The binder covers a mixed surface on its target, a putative ycf64-like monothiol glutaredoxin from Hypnea. It spans a tryptophan-bearing loop, a short strand and helices where hydrophobic side chains sit among acidic ones.

Target sequence: MQKNFNTTIETLIKQYPIVLFIKGDKYSQKCNFSKQAVDILNKFNIEYHTINVLNNKKLKDQLKIHSQWPTIPQLYINQEFIGGTDIIINLYKTLKLHEILEVHVNS

Starting binder, 76 residues with two helices: DEEIRRLRRMLRPLYAEYADAEEELEEAEEEDDEDDEDEKAELRARMAVLRRQLDFLNPILAQHIYEMFRRRRRRQ

Backbone model:
Amino acid sequence: MQKNFNTTIETLIKQYPIVLFIKGDKYSQKCNFSKQAVDILNKFNIEYHTINVLNNKKLKDQLKIHSQWPTIPQLYINQEFIGGTDIIINLYKTLKLHEILEVHVNS
Amino acid sequence: DEEIRRLRRMLRPLYAEYADAEEELEEAEEEDDEDDEDEKAELRARMAVLRRQLDFLNPILAQHIYEMFRRRRRRQ
């Protein structure tokens, strides 16, 4: 198995199956968008990892470059960038997020 | 997933503008200057236009993301 990576972001998304980059931490979000994303993920019985971009401005900038996406939060599942709060909300309301996460939960 | 990349390319500048307007609005709200009310109104109007555009495109993108994961799920 090869764990070569060239950026901090690639390391983080390889290390954890589900990663949510947010403003704040899992227990105290600093913005409404991050709070909405965390609230949605907390409705599932799953493990996920949060990374607070406010603690590291270089990480925040690297994340935006890596994803080619300008906003926080950002959800990654199995190294794949899913989207931010708008996408998370849509997938949740249409019950599609449940199916995406079902493989992780049932394994 | 060429459609996901295409839709993200379309959405990226809209989110960039929305984020810039949001930061400008937050900065204007911290100042207590009579000129700021017109600037705040213009920023809110721009954000509303951008929000409508985002709300139109985001469901389309979300569907493509879902379909990508469905295809990968079939590979057990």

The binder's first helix lies against the target loop around W69, while its second runs past target D86, I87 and E99. Every structure and binding effect described here is computed rather than measured. All mutations are in the binder, and each mutant builds on the best design so far.

## Mutant 1: positions 12, 59, 73

The binder bearing R to P at position 12, P to L at position 59 and R to M at position 73 is predicted to stick to the target worse than the starting design. In the first helix, R12 hydrogen-bonds to the backbone of target Q68. Proline rests against target W69 and P70 but loses that bond, and may strain the helix. The other two positions, in the second helix, keep their contacts.

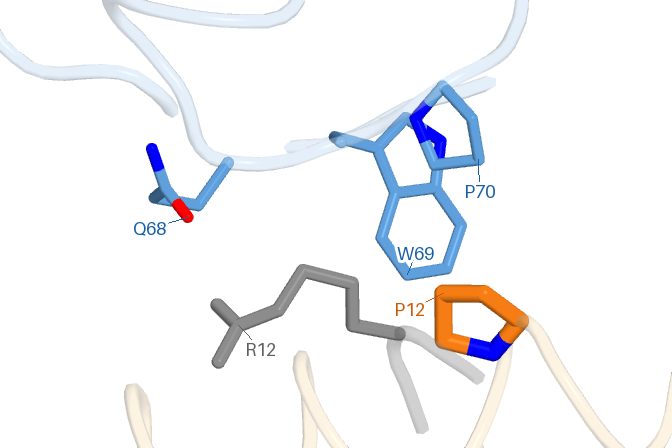
R to P at position 12 beside target Q68, W69 and P70, with the old side chain gray, the new one orange and target residues blue. Only one of the repeated predictions is pictured each time, with dashes for its possible hydrogen bonds; the text counts only contacts that most of the models share.

## Mutant 2: positions 8, 58, 59

Versus the starting design, the mutant with R to V at position 8, N to R at position 58 and P to N at position 59 is predicted to be much weaker. It cannot be placed reliably on the target, so its contacts are unknown. Plausibly, it misses the hydrogen bonds from first-helix R8 to the backbone of target F81 and I82, and from second-helix N58 to target D86.

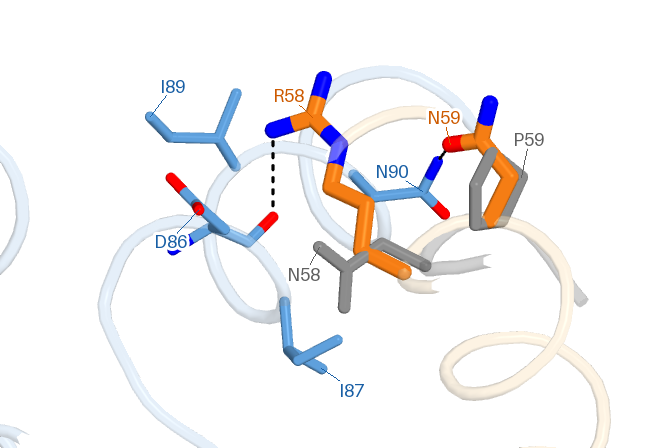
N to R at position 58 and P to N at position 59, near target D86, I87 and N90.

## Mutant 3: positions 22, 69, 72

The mutant with E to N at position 22, F to L at position 69 and R to K at position 72 is modelled as a stronger binder than the starting design. In the second helix, L69 nestles against target I82 as well as I100, perhaps fitting this hydrophobic patch better. Binder K72 preserves the salt bridge to target E80, and binder R70 gains one to target E99. First-helix position 22 has no lasting contact either way. All three mutations carry forward.

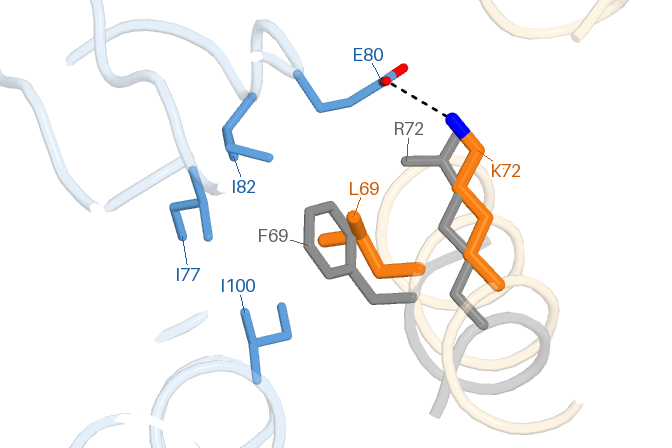
F to L at position 69 and R to K at position 72, near target E80, I82 and I100.

## Mutant 4: positions 51, 59

Together, R to A at position 51 and P to S at position 59 push predicted binding far below the best design so far. Second-helix R51 forms a salt bridge with target D86, which short, neutral alanine cannot do. That seems the likely cause, since position 59 only grazes target N90 before and after.

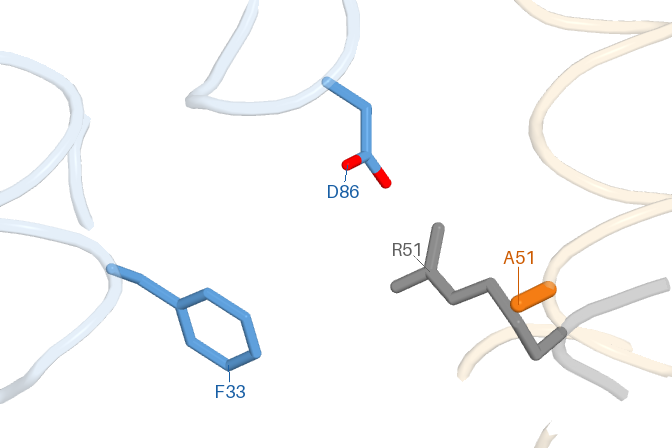
R to A at position 51, near target F33 and D86.

## Mutant 5: positions 51, 59, 69

The prediction is that R to M at position 51, P to A at position 59 and L to F at position 69 greatly weaken binding. Methionine is long but uncharged, so the bridge to target D86 disappears. Binder F69 adds contacts with target I77 and E80, apparently without compensating, while A59 stays at the margin.

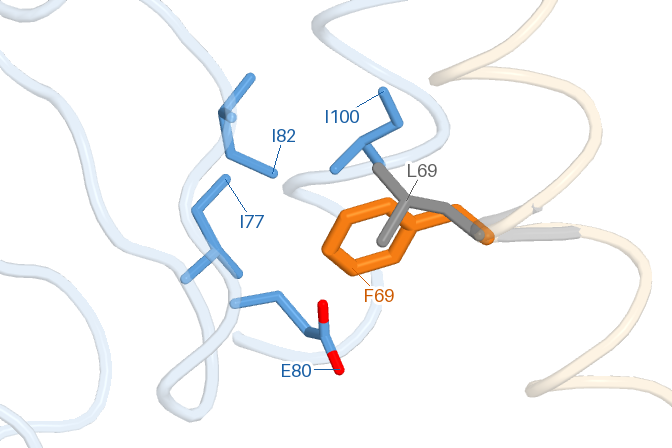
L to F at position 69 among target I77, E80, I82 and I100.

## Mutant 6: positions 51, 73

The binder bearing R to L at position 51 and R to A at position 73 is expected to stick far worse than the best design so far. Leucine gives up the bridge to target D86. Alanine loses the salt bridge and backbone hydrogen bond that R73 now makes with target E99. Hydrophobic groups are probably poor partners for these acids.

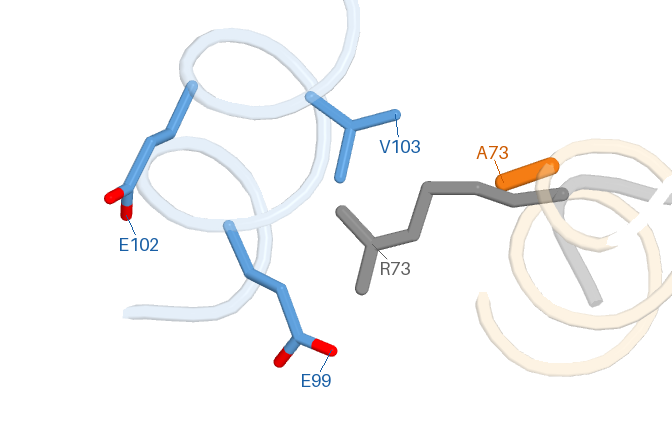
R to A at position 73, near target E99, E102 and V103.

## Mutant 7: positions 8, 68, 73

Versus the best design so far, the mutant with R to E at position 8, M to L at position 68 and R to K at position 73 is computed to be much weaker. Binder E8 still touches target W69 but cannot donate arginine's hydrogen bonds to the strand backbone. In the second helix, L68 scarcely reaches target E80, and K73 leaves target E99 for V103. Any of these losses could contribute.

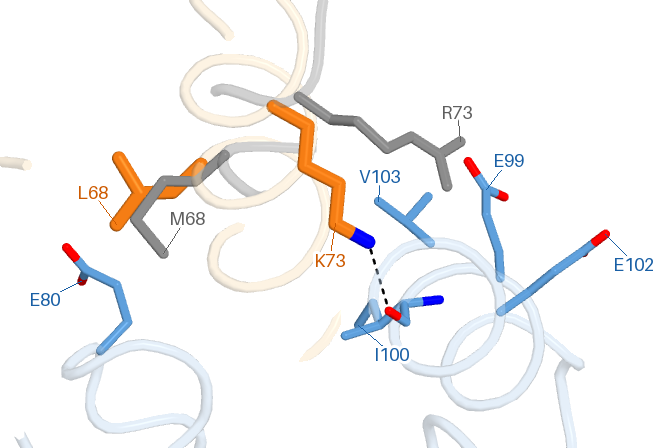
R to K at position 73 and M to L at position 68, near target E80, E99 and V103.

## Mutant 8: positions 51, 70, 73

The mutant with R to M at position 51, R to E at position 70 and R to S at position 73 is modelled as a far weaker binder than the best design so far. The second helix loses its salt bridges to target D86 and E99. Binder E70 also puts a negative charge beside that glutamate, probably adding repulsion.

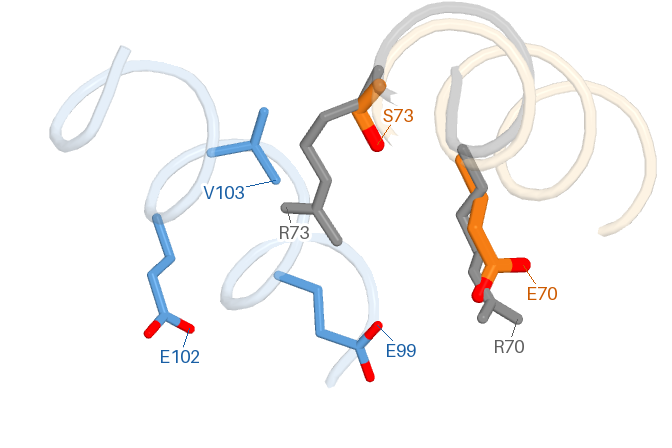
R to S at position 73 and R to E at position 70, near target E99, E102 and V103.

## Mutant 9: positions 8, 11, 72

Combined, R to K at position 8, L to I at position 11 and K to R at position 72 push predicted binding sharply downward. Binder K8 keeps the charge but hydrogen-bonds to the backbone of target S67 instead of F81 and I82, suggesting that arginine's forked tip matters. First-helix I11 still meets target W69, and binder R72 still pairs with target E80.

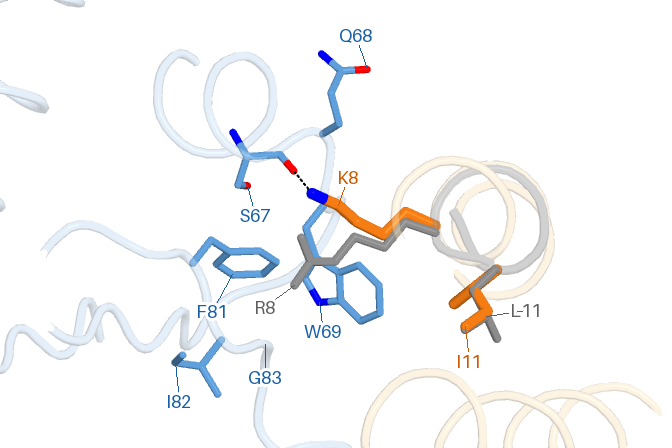
R to K at position 8 and L to I at position 11, near target S67, W69, F81 and I82.

## Mutant 10: positions 58, 66, 72

The expectation is that N to Q at position 58, Y to L at position 66 and K to R at position 72 weaken binding. Binder Q58 touches target D86 without asparagine's hydrogen bond. Second-helix L66 still lies against target K96 and I100 but lacks tyrosine's hydroxyl for bonding to target E99. With position 72's salt bridge intact, the lost hydrogen bonds are plausible causes.

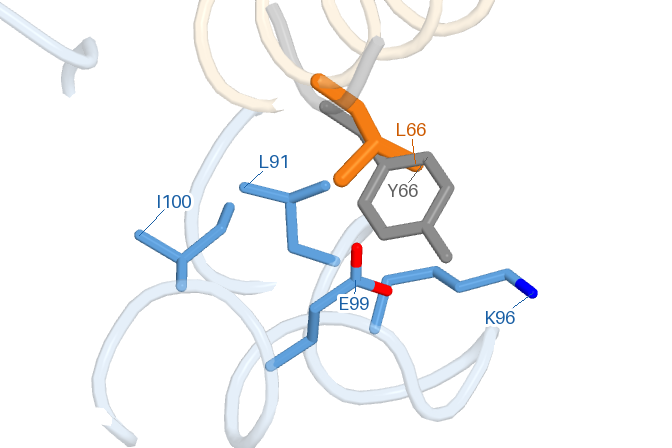
Y to L at position 66, near target K96, E99 and I100.

## Mutant 11: positions 8, 15, 59

The binder bearing R to I at position 8, Y to W at position 15 and P to L at position 59 is predicted to stick far worse than the best design so far. Its placement is too uncertain to read contacts from. Chemically, isoleucine cannot reproduce binder R8's hydrogen bonds, and tryptophan lacks the hydroxyl that first-helix Y15 offers target D86.

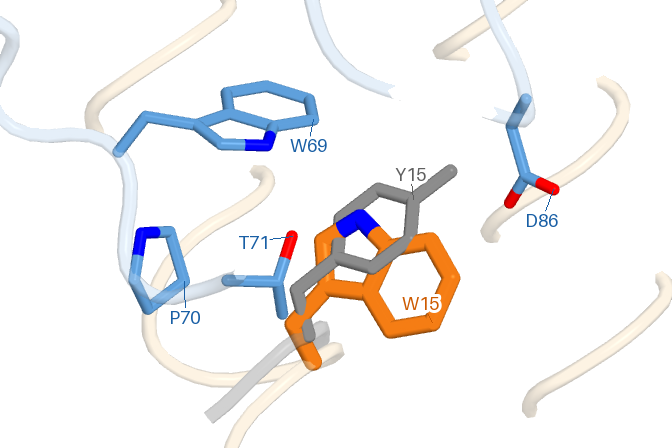
Y to W at position 15, near target W69, P70, T71 and D86.

## Mutant 12: positions 51, 72

Versus the best design so far, the mutant with R to Q at position 51 and K to R at position 72 is computed to be the weaker binder. Glutamine only brushes target D86, while position 72 stays paired with target E80. The missing charge at position 51 again looks responsible.

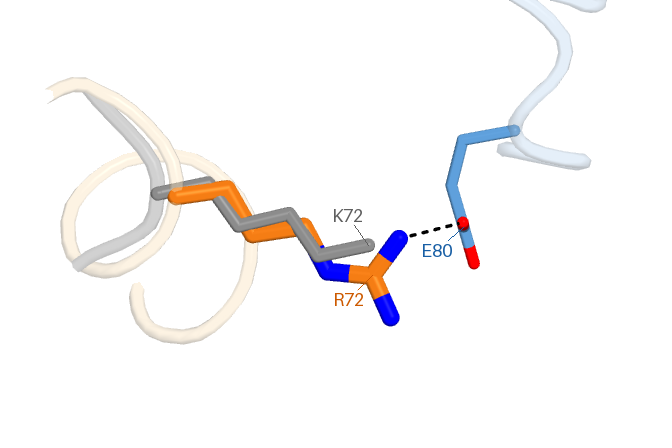
K to R at position 72 beside target E80.

## Mutant 13: positions 19, 62, 73

The mutant with A to V at position 19, A to L at position 62 and R to K at position 73 is modelled as a weaker binder than the best design so far. First-helix V19 settles against target F33 and T71, and second-helix L62 reaches target L91. However, binder K73 loses arginine's bonds to target E99, which may outweigh the added packing.

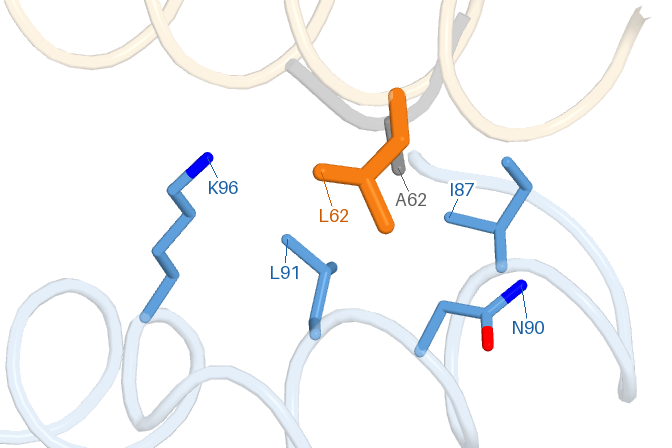
A to L at position 62, near target I87, N90 and L91.

## Mutant 14: positions 19, 51

Together, A to D at position 19 and R to M at position 51 push predicted binding steeply downward. Binder D19 loses alanine's faint contact with target T71. The larger cost is probably the broken salt bridge between position 51 and target D86.

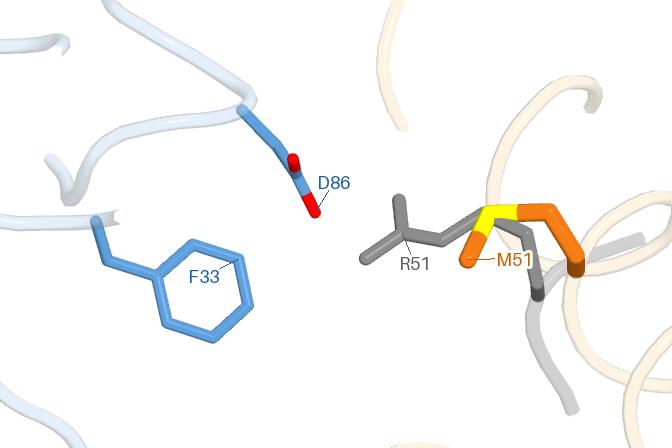
R to M at position 51, near target F33 and D86.

## Mutant 15: positions 15, 18

The prediction is that Y to E at position 15 and Y to F at position 18 strengthen binding. Binder E15 lies along target W69, P70 and T71, trading a hydrogen bond with target D86 for one with T71. That fit to the loop may offset having a negative charge near D86. Also in the first helix, position 18 only skims target F33 either way. Both mutations carry forward.

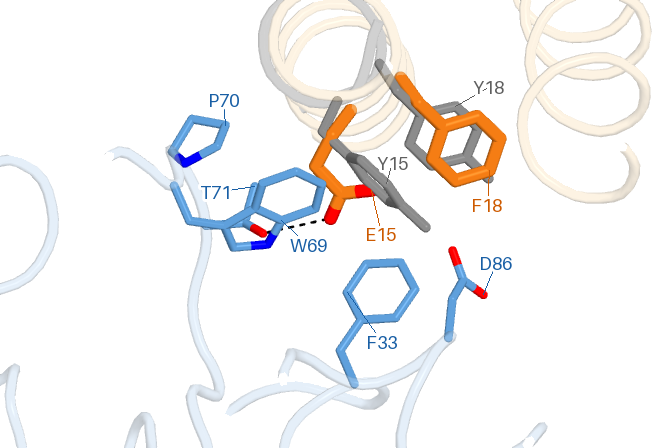
Y to E at position 15 and Y to F at position 18, near target F33, W69, T71 and D86.

## Mutant 16: positions 32, 51, 56

The binder bearing D to G at position 32, R to Q at position 51 and F to V at position 56 is expected to stick worse than the best design so far. Loop position 32 and second-helix position 56 make no lasting target contact before or after. That points to glutamine's loss of the salt bridge with target D86.

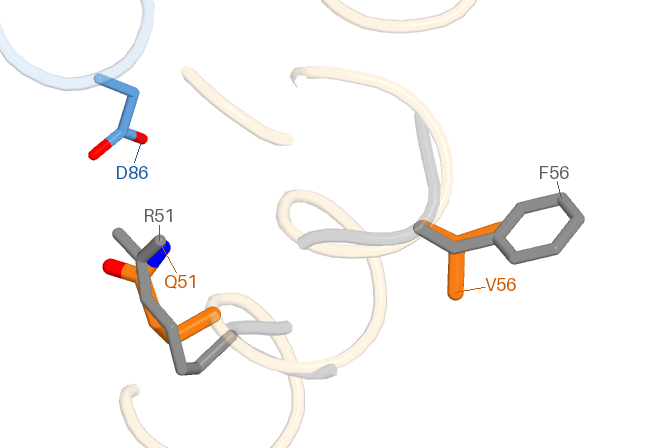
R to Q at position 51 and F to V at position 56, with target D86.

## What this target wants

The best design overall combines the mutations of mutants 3 and 15, and is predicted to bind far better than the start.

Final sequence: DEEIRRLRRMLRPLEAEFADANEELEEAEEEDDEDDEDEKAELRARMAVLRRQLDFLNPILAQHIYEMLRRKRRRQ

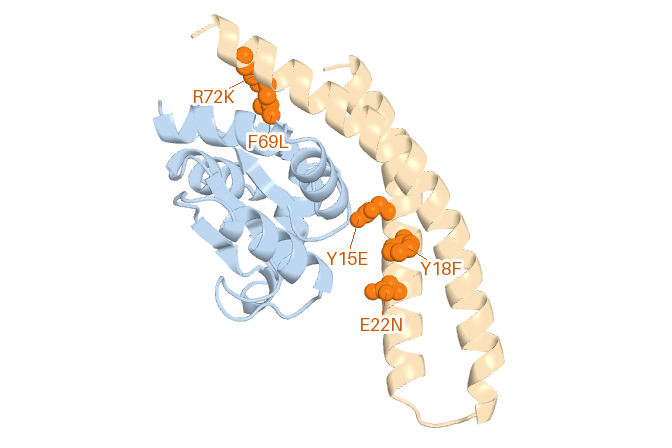
The final complex, with the target pale blue, the binder pale orange and side chains that differ from the start as orange spheres.

Because mutations always come in groups here, individual roles are inferences. The predictions most consistently favor arginine at binder position 8, bonding to the backbone of target F81 and I82, and at position 51, pairing with target D86.

Along the target loop, they favor binder L11 for packing, R12 for a backbone hydrogen bond, and E15, introduced alongside F18, for reaching target T71. In the second helix, they favor hydrogen bonding from N58 and Y66, and hydrophobic L61, I65 and L69 over the target's isoleucines. Binder K72 and R73 supply positive partners for target E80 and E99.

The predictions argue against removing the charge at position 51, putting proline at 12 or an acid at 70, and treating lysine as a substitute for arginine at 8 or 73. Extra hydrophobic contact does not appear to repay the loss of a well-placed salt bridge.